Biochemist: The target is a bacterial cytidine deaminase: MTADPLVAAAAIARSRAFAPYSKFQVGAALETADGAIVMGCNVESASYGLTMCAERTAIFKGVSEGLRRFVKVAVVTDTDAPTPPCGACRQLLWEFAPDAVVLLANLKGDVLKFTVRELLPAAFDAGQLGG

The starting nanobody, numbered sequentially, is: QVQLQESGGGLVEAGGSLRLSCLGSGLTISDYDMGWFRQAPGKEREFVASITSSGRGTNYADSVKGRFTISRDNAKNTVYLQMSSLKPEDTAVYYCAGAAFRTPHVWGQGTQVTVSS

Co-folded model of the target and the binder:
């Protein structure tokens, strides 16, 4: 699982994170059907409403370069358990990667696997995620 | 054809040092963010360290922070991992990897590091 190239790319992307306030660095990588990879990282602002998560920076970078549909997503955090995307990032994943596999990984080789469709219905049904 | 080739592994006593090298062949490393990963027998491959293409951003796994240093020499098309204060728990095959926009991932073939007590 951690040998997955997209997870490795996301782990490497963490070195670009700009997180002076939280010190929490996140890397993300997206893959198109033809194998093109786009990396992103979180970028924090002193105005927290302008802070961007890693998945969002990767999606916007890819879209701004003309890529429109992603089939695989990796998100890497330095945590004991892999961390799911926030609600805003789930919405963007639905729009640009609705059929994608999502790999949530840490640096220790732990990987959780979802589809984007699983993440979106789970968000509407928060009691099921919590329960 | 191998595009990344690791070297510098070997047997070393605990407390010792090694320097791993990752040479690009047929690819220009300066275009890539680079990383080191390791895999011990029976374990998943885990992140060790990464460095941006410019060399200005680095990250380290907690288990190696303060003991390992990643660096790059773009003129020599090479990335290094300086390992010091080695522990038996550092025993693994070490792989380098490169990532760049719109390119497929690149892995090296790995170099064995064995740390004896």
């Amino acid at each position: 699982m951690t040998a997955d190239p997209l997870v490795a790319a996301a782990a490497i992307a963490r070195s670009r994170a700009f997180a002076p306030y939280s010190k929490f660095q996140v890397g993300a990588a997206l893959e198109t059907a033809d194998g093109a990879i786009v990396m992103g990282c979180n970028v924090e602002s002193a105005s927290y409403g302008l802070t961007m998560c890693a998945e969002r920076t990767a999606i916007f970078k890819g879209v701004s370069e003309g890529l429109r549909r992603f089939v695989k997503v990796a998100v890497v955090t330095d945590t004991d358990a892999p961390t799911p995307p926030c609600g805003a990032c789930r919405q963007l994943l639905w729009e640009f990667a609705p059929d994608a596999v999502v790999l949530l990984a840490n640096l220790k080789g732990d990987v959780l696997k979802f589809t984007v469709r699983e993440l979106l219905p789970a968000a509407f049904d928060a009691g099921q995620l919590g329960g | 054809q191998v595009q990344l080739q690791e070297s510098g592994g070997g047997l070393v006593e605990a407390g010792g040092s090694l320097r791993l090298s990752c040479l690009g062949s047929g690819l220009t490393i300066s275009d890539y963010d680079m990383g080191w990963f390791r895999q011990a027998p029976g374990k998943e491959r885990e992140f060790v360290a990464s460095i941006t293409s410019s060399g200005r951003g680095t990250n380290y796994a907690d288990s190696v922070k303060g003991r390992f240093t990643i660096s790059r020499d773009n003129a020599k098309n090479t990335v290094y991992l300086q390992m010091s204060s080695l522990k038996p728990e550092d025993t693994a095959v070490y792989y380098c990897a490169g990532a760049a926009f719109r390119t497929p991932h690149v892995w090296g073939q790995g170099t064995q590091v064995t740390v004896s007590s």

Structural biologist: All structures and binding outcomes here are computed estimates, not measurements.

Biochemist: The first design swaps in I51L, R102M and H105W. The binder's I51 grazes target S15, R102 pairs backbones with target I37 and rests on L67, and H105 meets target P5. What would you expect for binding?

Structural biologist: Probably a severe weakening. No reliable pose emerges, so I can't single out a swap.

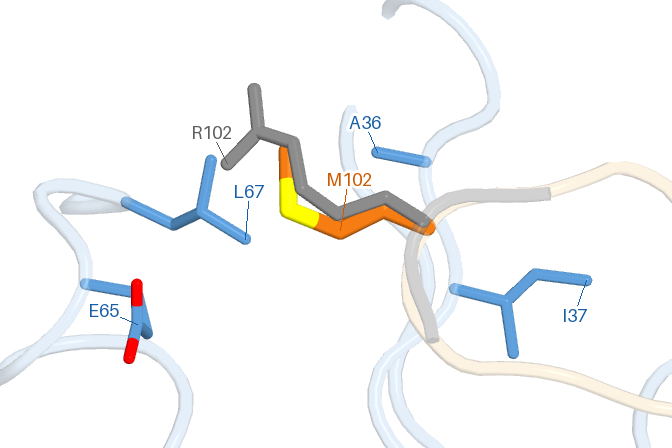
R102M overlaid on the earlier pose near target A36, I37, E65 and L67, with the old side chain gray, the new orange and the target blue. Only one of the repeated predictions is pictured each time, with dashes for its possible hydrogen bonds; some don't hold up in repeat predictions, and the text doesn't count them.

Biochemist: Next are S50H and P104M. S50 lies against target I12, and P104 brushes target I37. Which way does affinity move?

Structural biologist: It likely drops sharply, and the pose is uncertain. Histidine may crowd the target helix around I12.

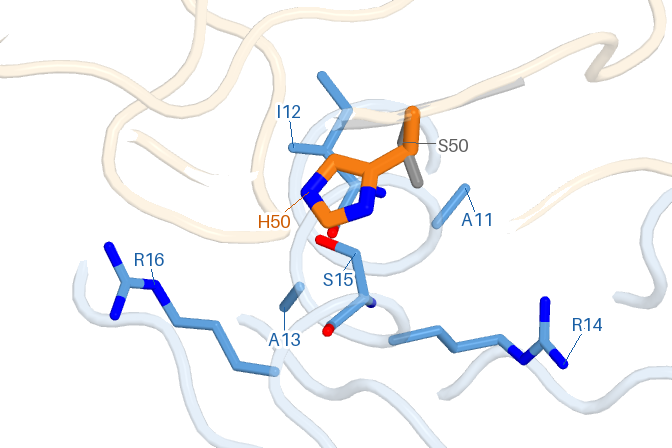
S50H overlaid on the earlier pose near target I12 and S15.

Biochemist: T58 and T103 skim target S15 and I37, respectively. Are T58Q and T103S an upgrade?

Structural biologist: They're a predicted sideways move, so the starting design stays. Q58 makes no lasting contact and S103 still skims I37, suggesting neither threonine contributes much.

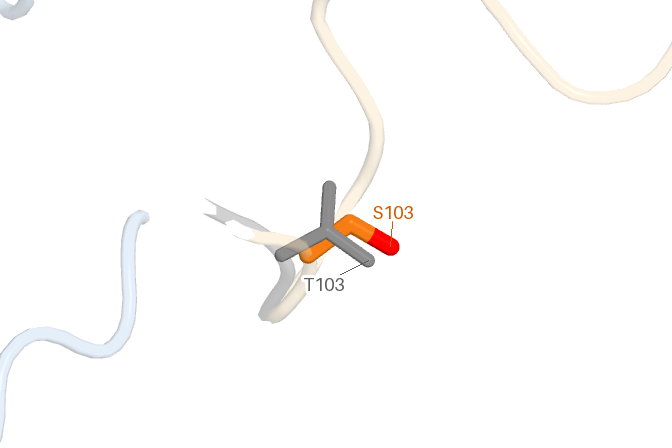
T103S, with no target residue near enough to draw.

Biochemist: M34 grazes target I12, and H105 sits on target P5. How does binding shift with M34W and H105I?

Structural biologist: Upward in the prediction, making this the current lead. W34 still only grazes I12, but I105 covers target P5, A8 and A9, and binder S50 gains a hydrogen bond to target S15. Isoleucine plausibly suits that nonpolar patch, though the swaps aren't separated.

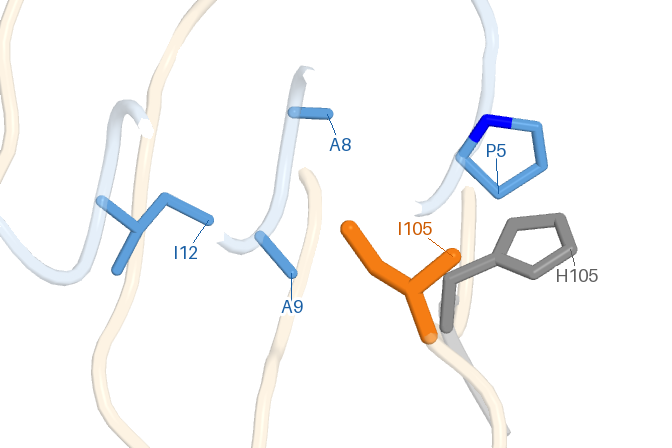
H105I beside target P5, A8, A9 and I12.

Biochemist: D33 contacts target I12 and forms a salt bridge with R16, while A100 brushes target I37 and M39. What should D33Y and A100Y do?

Structural biologist: Probably weaken binding greatly, with no dependable pose. Tyrosine cannot form that salt bridge, and two large rings may not fit.

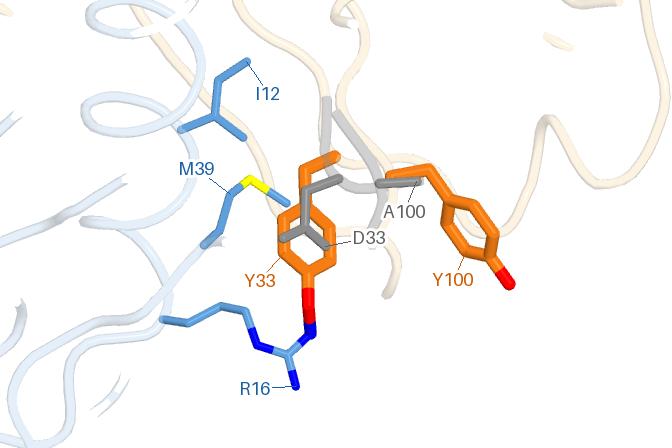
D33Y and A100Y with target I12, R16 and M39.

Biochemist: Now D33S, A97N and F101Y. D33 pairs with target R16, A97 skims target I12, and F101 nestles against target V38, K61, E65 and L67. Which direction for affinity?

Structural biologist: Likely far downward, again without a trustworthy pose. Losing aspartate's charge or adding a hydroxyl to the ring could each be costly.

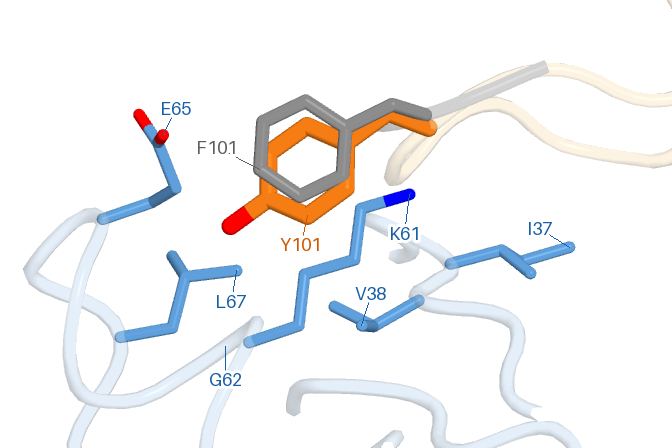
F101Y overlaid on the earlier pose near target V38, K61, E65 and L67.

Biochemist: T52 lies on target S15 and R16. R102 touches target A36 and hydrogen-bonds to the I37 and E65 backbones, and T103 grazes target G35 and I37. Do T52N, R102W and T103I improve on the current lead?

Structural biologist: No, they're a large predicted downgrade. N52 hydrogen-bonds to S15, binder S50 stops doing so, and I103 merely brushes I37. W102 keeps the I37 pairing but loses the E65 bond, which may favor arginine's long, polar side chain.

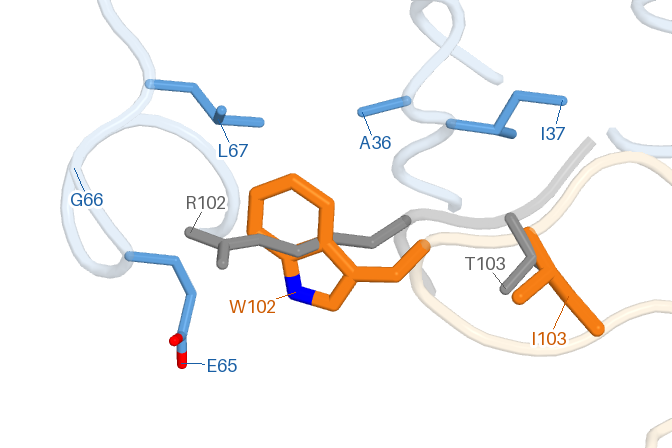
R102W and T103I with target A36, I37, E65 and L67.

Biochemist: S50 hydrogen-bonds to target S15, which I51 skims, and S53 bonds to target R16. How does binding respond to S50T, I51V and S53V?

Structural biologist: It shifts far downward in the model. Both hydrogen bonds go, T50 rests on target I12, V51 makes no steady contact, and binder F47 leaves target A11. Branched side chains may fit this CDR2 surface poorly.

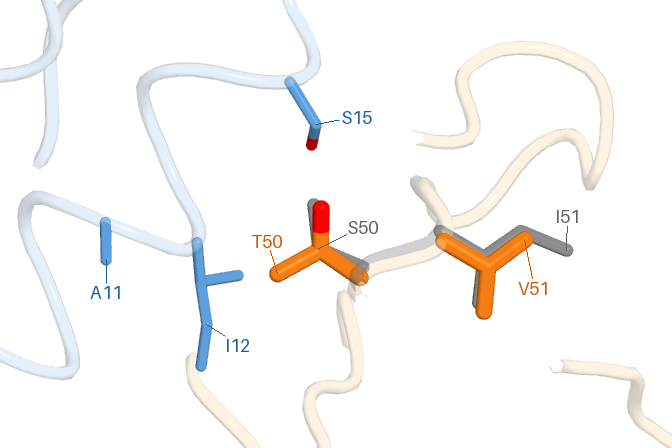
S50T and I51V with target A11, I12 and S15.

Biochemist: What would you expect from D33E, W34R and A99S? D33 contacts target I12 and R16, W34 grazes I12, and A99 meets target M39.

Structural biologist: Probably much weaker binding. E33 keeps the salt bridge, R34 still grazes I12 and S99 stays on M39. Despite gains elsewhere, binder F37 and I105 lose target A11 and A9. Position 34 normally faces the nanobody's core, where arginine could be disruptive.

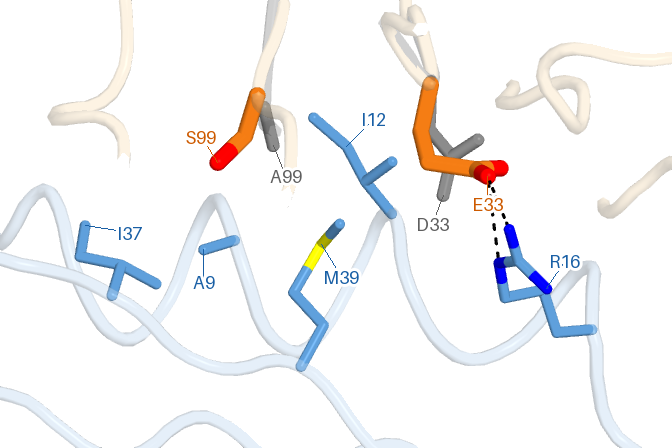
D33E and A99S with target I12, R16 and M39.

Biochemist: With D33 paired to target R16 and F101 against target V38, K61, E65 and L67, where do D33H and F101S send affinity?

Structural biologist: Likely steeply down. H33 offers R16 a hydrogen bond instead of a salt bridge, and binder S50 and S53 lose their hydrogen bonds. S101 hardly reaches the target, presumably leaving the ring's space unfilled.

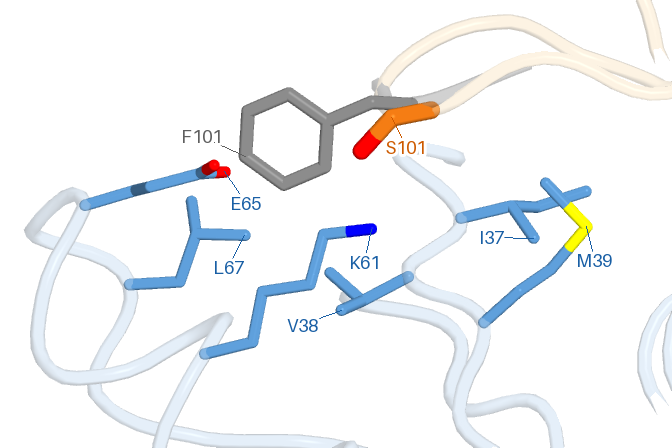
F101S with target V38, K61, E65 and L67.

Biochemist: W34 skims target I12, G57 target S15, and T103 target G35 and I37. Are W34M, G57L and T103R an upgrade?

Structural biologist: Yes, a predicted upgrade, and they carry forward. All three new residues touch only lightly, with L57 brushing target S15 and R16. Binder E46 gains target K108, while S50 and S53 lose their hydrogen bonds. The contacts don't explain the gain, but W34 appears dispensable.

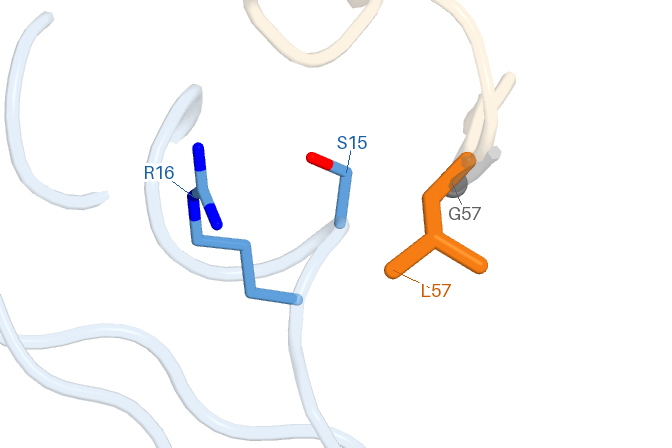
G57L beside target S15 and R16.

Biochemist: D31 has no stable target contact, P104 grazes target G35 and I37, and I105 covers target P5 and A9. How does binding shift with D31R, P104R and I105F?

Structural biologist: Upward, by prediction, so this becomes the current lead. F105 spans target P5, A8, A9 and I12. R104 hydrogen-bonds to target D34's backbone and rests on G35, and R103 now pairs backbones with I37. R31 makes no steady contact. Broader nonpolar coverage and a better-anchored CDR3 may both help.

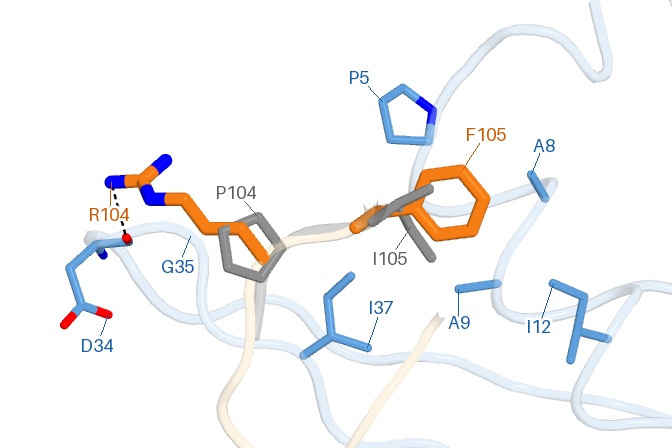
I105F and P104R with target P5, A8, A9, I12, D34 and G35.

Biochemist: S50 rests on target I12, and F105 on target P5, A8, A9 and I12. What should S50R and F105N do?

Structural biologist: Probably weaken binding badly, with no convincing pose. Arginine may be too big at 50, and asparagine too polar at 105.

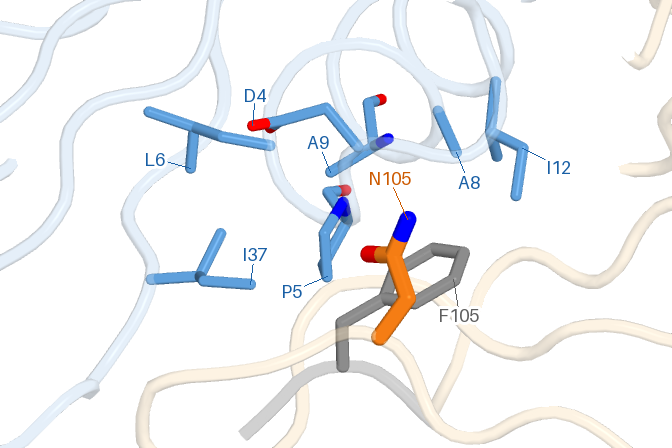
F105N overlaid on the earlier pose near target P5, A8, A9 and I12.

Biochemist: R103 bonds to target I37's backbone, R104 to target D34's, and F105 covers the target's P5 patch. Which way does affinity go with R103T, R104K and F105D?

Structural biologist: Likely far down, and the pose is unresolved. Earlier leads tolerate T103, so I suspect the charge on that nonpolar patch, though K104 could contribute.

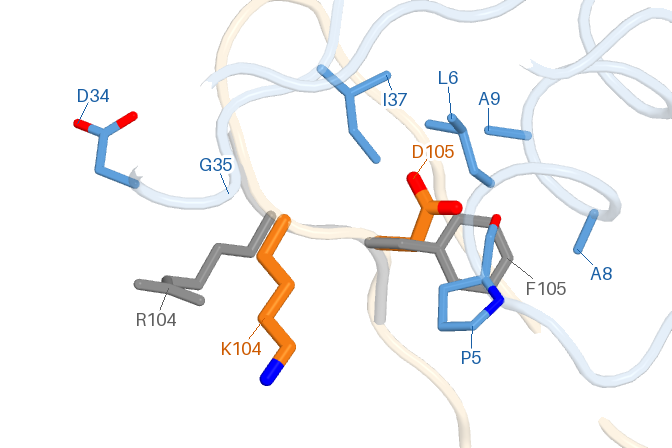
F105D and R104K overlaid on the earlier pose near target P5, A9, D34 and G35.

Biochemist: S50 meets target I12, L57 target S15, and F101 target V38, K61 and E65. Do S50D, L57Y and F101S beat the current lead?

Structural biologist: No, the predicted downgrade is large. D50 hydrogen-bonds to S15, but Y57 and S101 lack steady contacts, and binder F47 and N59 lose target A11 and Q25. New polar contacts apparently can't replace the lost packing.

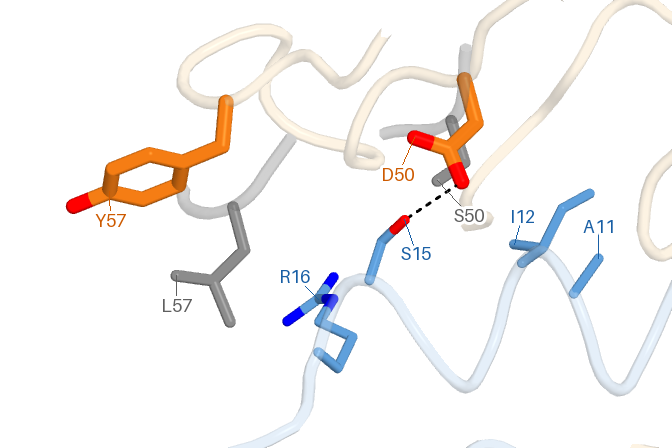
S50D and L57Y with target A11, I12, S15 and R16.

Biochemist: Which design is best overall?

Structural biologist: The one carrying D31R, G57L, T103R, P104R and H105F, predicted to bind far better than the start, with a confident interface: QVQLQESGGGLVEAGGSLRLSCLGSGLTISRYDMGWFRQAPGKEREFVASITSSGRLTNYADSVKGRFTISRDNAKNTVYLQMSSLKPEDTAVYYCAGAAFRRRFVWGQGTQVTVSS

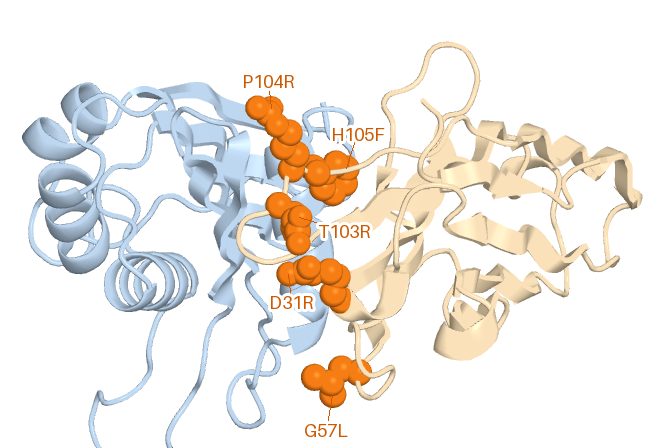
The final complex, with the target pale blue, the binder pale orange and side chains changed from the start as orange spheres.

Biochemist: What does this target want from a binder?

Structural biologist: The predictions favor nonpolar coverage of its first helix, from P5 to I12, by binder F37, F47, A99, W107 and an isoleucine or phenylalanine at 105. They also favor CDR3 lying along the target's I37 strand, with F101 against target V38 and K61, and arginines at 102 to 104 bonding to target backbone. Binder D33 supplies the charge opposite target R16, while L57 and N59 rest on target S15.

Every design replacing D33, S50 or F101 scores far worse for predicted binding, as do those with asparagine, aspartate or tryptophan at 105. Those swaps always come with others, so individual blame is uncertain, but the predictions favor avoiding them.